The target is a phosphohydrolase.

Target sequence: MEKVKNIFENSIDQSVAHRWKHAYRVMRRATILAEQLDEEVDLEILQISALLHDIDQPFNRKEEHVKRSIIKAEEILEEIGYPKDRILKVLDIIKQHSSEGKIDISTREAKILFDADKLDGVGAIGIARVFSLCGQNGLTPDEAIEWYRKKIEKASPFLQTSIGRRIAEEKLRYVREFFEKYYDEDKNII

Starting binder: MSLELLAKILKVIIKYFKEEKKKGGKISKSDLKVLLVPFKALVYEYSGDGEEVEKIIKLFKKEFFS

Here is the predicted structure of the unmutated complex.
């Protein structure tokens, strides 16, 4: 149980393709949320922040991963000559988005990025990703489902936008139906 | 964001991933091709000209994967 929790909470996605697909989905989702919220946002800054928010490969410490991602994002943007004042905005958004729970997410872009990122872990894609990590780490499906179920039941209240919370509730309904079917088939052979 | 800015960022991101994989493993050609999928989608979205987009992607591939 503690080993399973550590694997999923600190798992390292070694696949470059999977990490890139996540970053791309987050950027696309953030763009859609920004459009639907009908609020003035700096779309360029938001999109760059989404692409770079998870650039560093995670280790078993989330805090160090966030700090390394911010450092690497700064290096990348400096290398391409992006304006310094806009670099600082990107780094601030990445920093704010990494706050678990209700810590000081004060900019609209950071709120949208937070929701876009969290939503990638909920729903059909979230289920697929959990089982992929399960297979990579030699875990049973039951262990993966139990961890994921506990994690996602707490996801919706922390979302920062009304649209994000509505989408999360729809995705959670699907996930609950999926697991209900899973347990039914496993126990009642249907 | 502009197509030029996206290309600059992706070029550096791909360089970073190549360096990371050298330390921990090898990136397959299929893995590298996945990195181009969202780039192609964004290029089509901004340009609207598929032929011009394919020319840019060929040059991009040549610079990053040769």

Every structure and every effect of a swap described here comes from computational prediction, and none has been measured.

The first candidate, Y16F/K21I/Y46R, ranks level with the starting binder, which remains the template, the design that new swaps are made on. Without its hydroxyl, the ring at binder position 16 stays against target Lys72 and exchanges target Ile55 for Ile76. Neither Ile21 nor Arg46 of the binder finds a lasting partner.

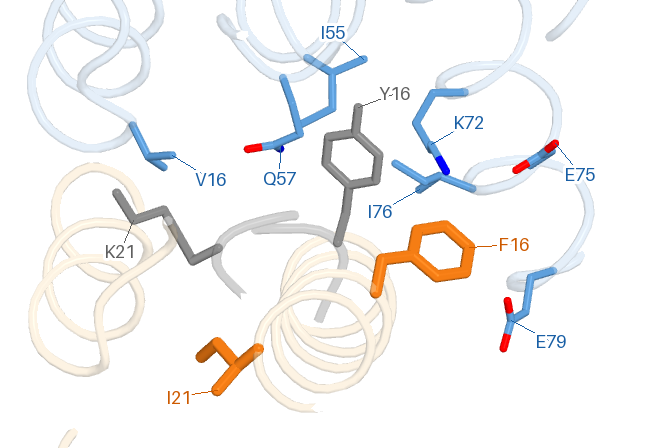
Y16F and K21I, with old side chains gray, new ones orange and target residues, including Ile55, Lys72 and Ile76, blue. Here and below, any dashes link polar atoms that lie close in one sampled model; the discussion ignores those that don't recur across predictions.

Y16F/A41G also leaves the ranking about where it was. This time binder Phe16 only grazes target Lys72, and position 41 brushes target Tyr24 with or without its methyl. The salt bridge from binder Glu20 to target Arg19 disappears, which suggests that both it and the tyrosine hydroxyl are dispensable.

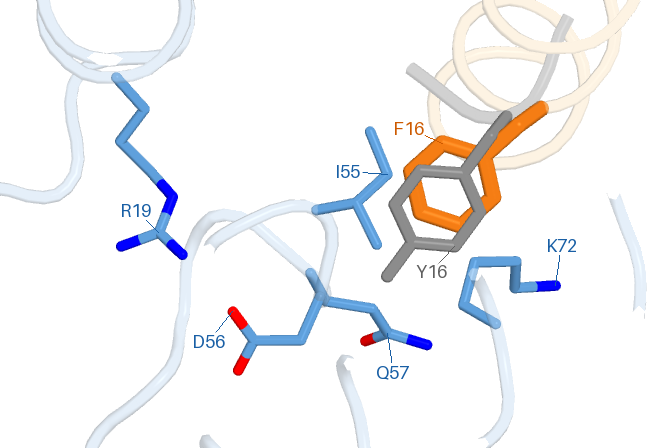
Y16F beside target Arg19, Ile55 and Lys72.

K15L/F17V/E45G underperforms the template in silico. The binder gives up the salt bridges from Lys15 to target Glu79 and from Glu45 to target Arg28. Its Phe17 had spanned target Val16, Trp20 and Ile55, whereas valine reaches only Val16. Any of these losses could contribute.

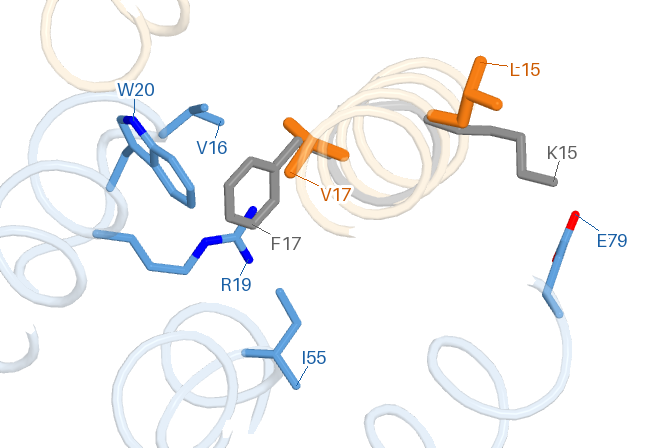
F17V and K15L with target Val16, Trp20, Ile55 and Glu79.

With L10Y/E20R/I27A, predicted binding is essentially unchanged. Binder position 10 moves from target Trp20 to Leu51, and the short Ala27 lets go of target Val16. Reversing the charge at binder position 20 puts an arginine near target Arg19, but a new salt bridge to target Asp56 may offset that repulsion.

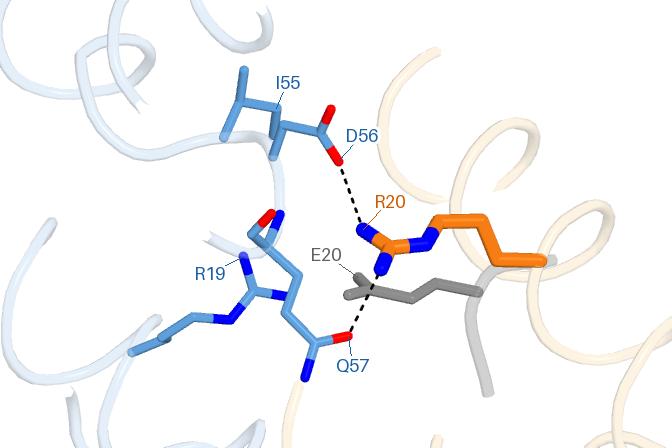
E20R near target Arg19, Asp56 and Gln57.

M1Y/V12I/L35N/P38A scores far below the template. The binder can no longer be placed reliably, so only the old contacts can guide us. Its Met1 lay across target Glu44, Gln47 and Ile48, its Val12 against target Ile76 and Glu79, and its Leu35 and Pro38 against target Trp20. A polar asparagine on that indole is a plausible suspect, though the swaps cannot be separated.

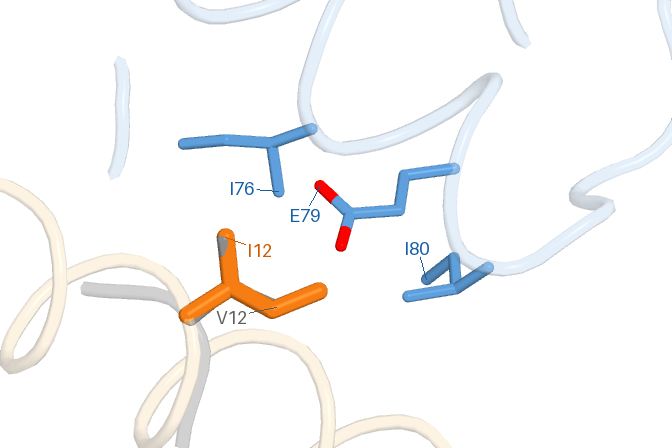
V12I with target Ile76, Glu79 and Ile80.

L5I/K8L/V34W/P38V ranks alongside the template. Binder Leu8 rests on target Ile80 as the lysine did, and Trp34 keeps the valine's contacts with target Ala17 and Lys21, so both sites seem permissive. Binder Ile5 sits more loosely on target Glu44 and Tyr82 than leucine did, while Val38 holds target Tyr24 but leaves Trp20.

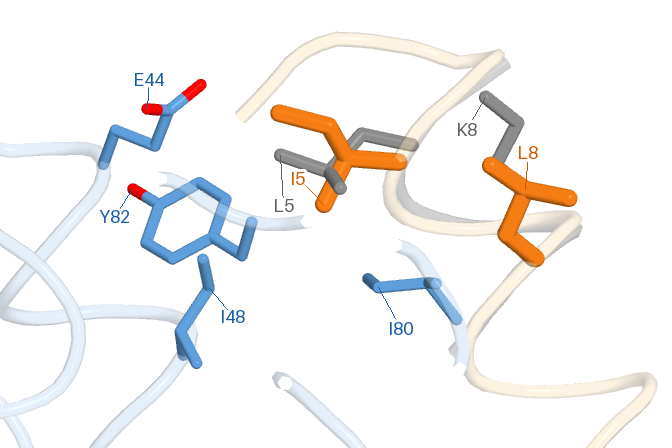
L5I and K8L beside target Glu44, Ile48, Ile80 and Tyr82.

L10F/V12A/P38A/E45D scores about even. Binder Phe10 still meets target Trp20, Ala12 still meets target Ile76, and Asp45 preserves the bridge to target Arg28 while adding a hydrogen bond to Tyr24. Binder Ala38 merely skims target Trp20, yet is tolerated, so P38A alone probably does not explain the earlier collapse.

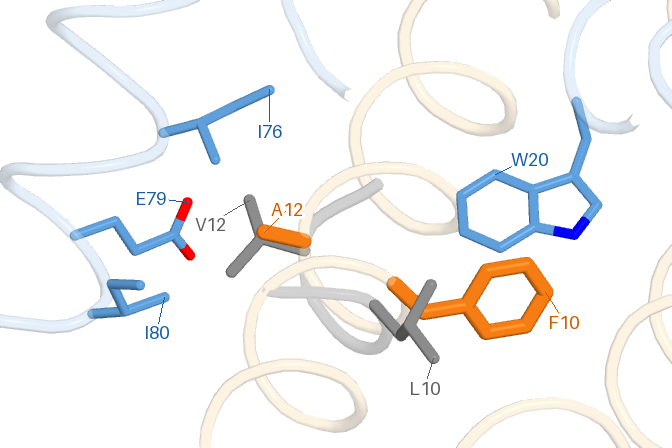
V12A and L10F with target Trp20, Ile76 and Glu79.

L5M/L35E/Y46W is predicted to bind worse. Binder Leu35 had covered target Val16 and Trp20, with a backbone hydrogen bond to the latter, and glutamate retains only Val16. Binder Met5 keeps target Tyr82 but loses Glu44, while Trp46 gains target Met27 and Gln47. As with asparagine, the likely difficulty is a polar group at position 35 facing a hydrophobic surface.

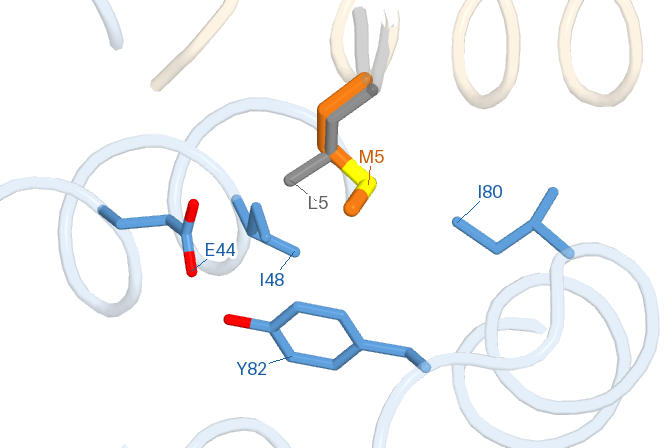
L5M among target Glu44, Ile48, Ile80 and Tyr82.

G25N/S30E outperforms the template in silico and replaces it. Neither binder position, 25 in the loop or 30 in the second helix, engages the target consistently before or after. Elsewhere, binder Phe39 settles onto target Trp20, while the binder's Glu20 salt bridge and Leu35 backbone hydrogen bond lapse. The benefit appears indirect, perhaps through the seating of the second helix.

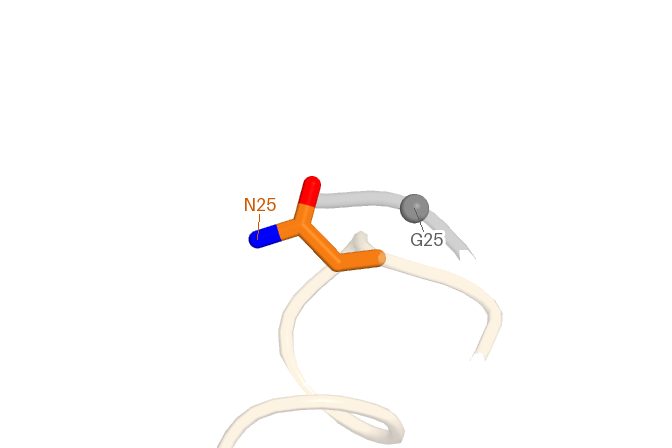
G25N, with no target residue near enough to draw.

L10W/E20Y/P38N ranks worse than this new template. Binder Trp10 stays on target Trp20 and binder Tyr20 picks up target Pro58. However, Asn38 only brushes target Trp20, Lys21 and Tyr24, where proline had rested on the indole, and binder Phe39 loses that ring too. Poorer nonpolar cover of target Trp20 may be the cost.

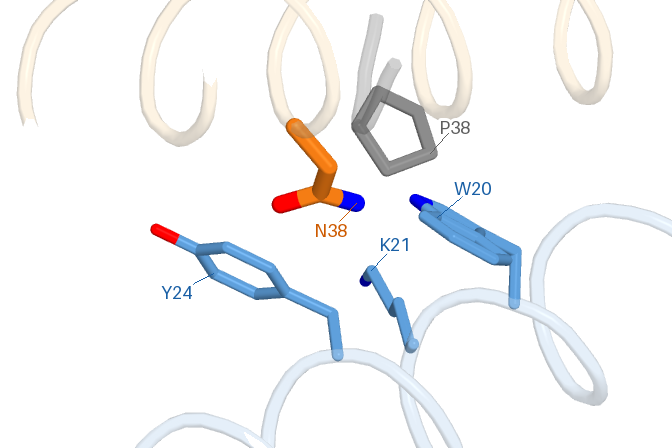
P38N beside target Trp20, Lys21 and Tyr24.

K26G/P38V/K61R scores above the template and is carried forward. Only binder position 38 is in steady contact, shifting from target Trp20 to Ala17; position 26 lies in the loop and 61 in the third helix. Binder Leu10, Ile13 and Leu42 actually lose packing, so the contacts do not explain the gain. P38V was also part of an earlier neutral candidate and cannot take sole credit.

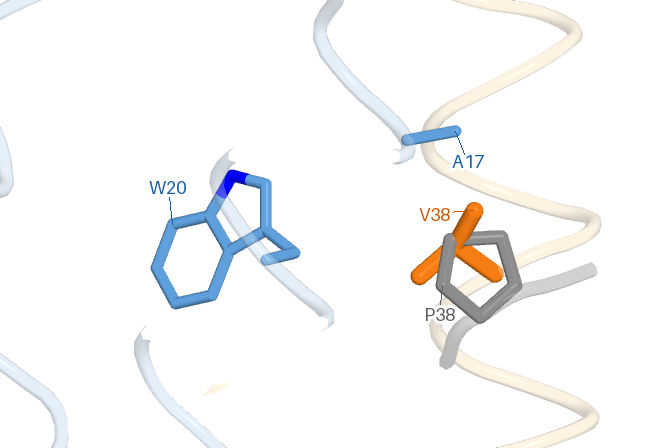
P38V with target Ala17 and Trp20, the old binder superposed on the new pose.

L10A/I27S ranks far worse. Binder Ile27 now lies against target Phe59 in the template, and serine gives that up for a glancing touch on target Val16. Binder Ala10 loses the leucine's marginal contact with target Leu51, and binder Leu35 leaves target Val16. Since alanine at 27 was tolerated alongside Tyr10, stripping hydrophobic bulk from both positions at once may be what matters.

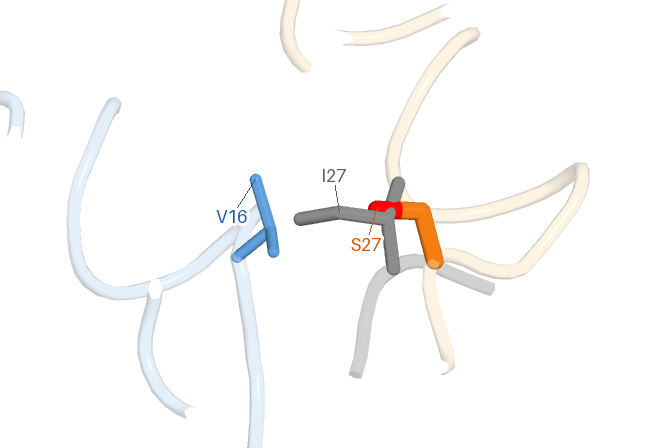
I27S near target Val16, the old binder superposed on the new pose.

E20D/I27V makes no appreciable difference to the ranking. Both shortened side chains release target Phe59, while binder Tyr16 gains target Glu79 and binder Tyr46 gains target Tyr24. Losing Phe59 therefore seems insufficient to explain the previous drop.

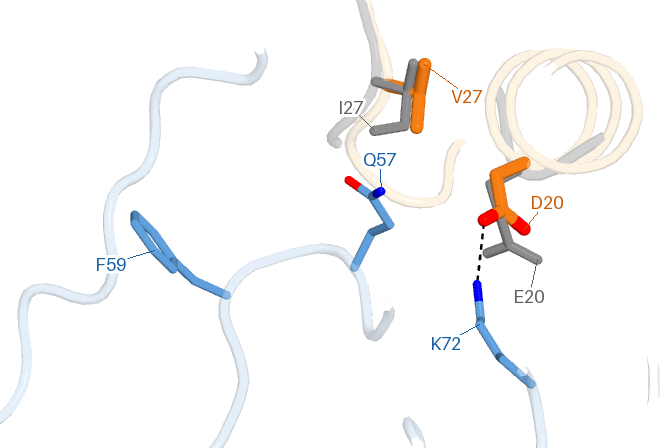
E20D and I27V with target Gln57, Phe59 and Lys72.

F17A/L35I/E45K/Y46F scores on a par with the template. Binder Ala17 keeps target Phe59 but loses Pro58; Ile35, still hydrophobic, keeps target Val16 and trades Trp20 for Phe59; and Phe46 stays on target Met27. Binder Lys45 forfeits the bridge to target Arg28 but still lies along Tyr24. Neither that bridge nor a ring at position 17 looks essential here.

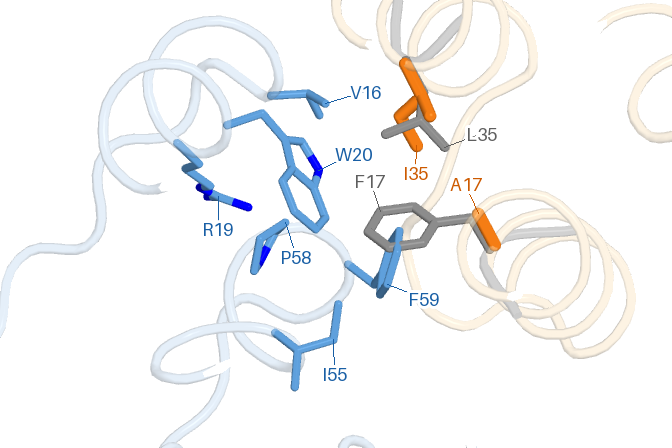
F17A and L35I among target Val16, Trp20, Pro58 and Phe59.

Y16M/E20D/L32F/V34S is predicted to bind better and becomes the template. Binder Tyr16 had touched target Ile55, Phe59 and Lys72 and hydrogen-bonded to Asp56, whereas the flexible methionine lies on Lys72 and Ile76. Binder Asp20 leaves target Phe59, Ser34 eases off target Ala17, and position 32 stays clear of the interface. Meanwhile binder Ile27, Val38 and Ala41 gain target Val16, Lys21 and Tyr24, respectively. The set may seat the binder better on the target's helices, though no single swap is isolated.

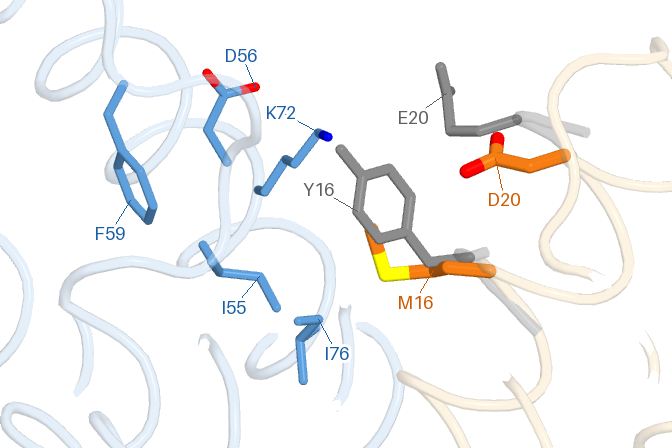
Y16M and E20D with target Asp56, Phe59, Lys72 and Ile76.

I27Y/F39L/E45S scores below that template. Binder Tyr27 maintains the contact with target Val16, but Leu39 fails to hold target Trp20 as phenylalanine did. Binder Ser45 loses both the hydrogen bond to target Tyr24 and the bridge to Arg28, and binder Ala41 also leaves Tyr24. A looser grip on these two target rings is a reasonable explanation.

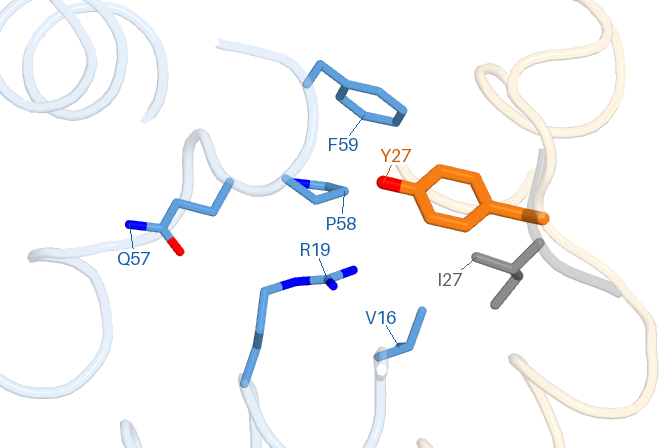
I27Y near target Val16, Arg19 and Phe59.

The best design overall carries Y16M/E20D/G25N/K26G/S30E/L32F/V34S/P38V/K61R. It ranks far better than the starting binder, and its interface is predicted with confidence.

Final binder: MSLELLAKILKVIIKMFKEDKKKGNGISKEDFKSLLVVFKALVYEYSGDGEEVEKIIKLFRKEFFS

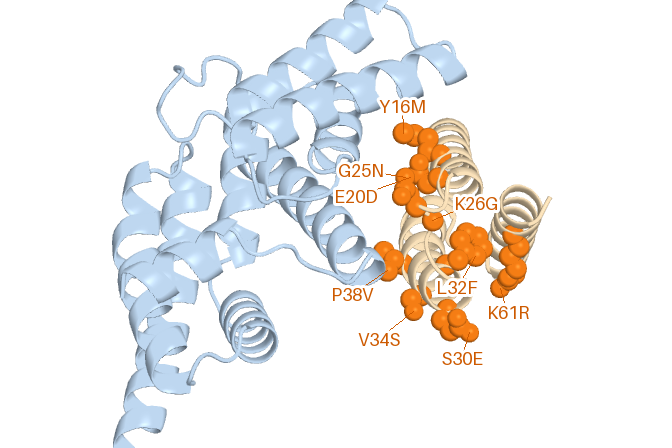
The final complex, with the target pale blue, the binder pale orange and side chains that differ from the start as orange spheres.

The predictions favor two binder helices presenting a largely nonpolar face. Along the first, binder Leu5, Ile9, Val12, Ile13 and Met16 cover a target surface that includes Ile48, Ile55, Ile76, Ile80 and Tyr82. Binder Met1 adds packing around target Gln47, and Lys15 pairs with target Glu79. Aliphatic side chains seem to suffice at these positions, with no need for a ring at 16.

Along the second helix, the predictions favor covering target Trp20 and its neighbors with leucine or isoleucine at binder position 35, a compact nonpolar residue such as valine at 38, and phenylalanine at 39. Binder Ala41, Leu42 and Tyr46 extend the interface over target Tyr24 and Met27. An acid at binder position 45 can engage both Tyr24 and Arg28 of the target, although lysine is tolerated. The loop and other positions outside the interface deserve attention too, since every improved candidate includes swaps that make no steady contact.

The swaps to avoid appear to be polar residues at binder positions 35 or 38, glycine or serine at 45, loss of the ring at 39, and shrinking 10 and 27 together. Each comes from candidates with multiple changes, so these remain inferences about predicted binding.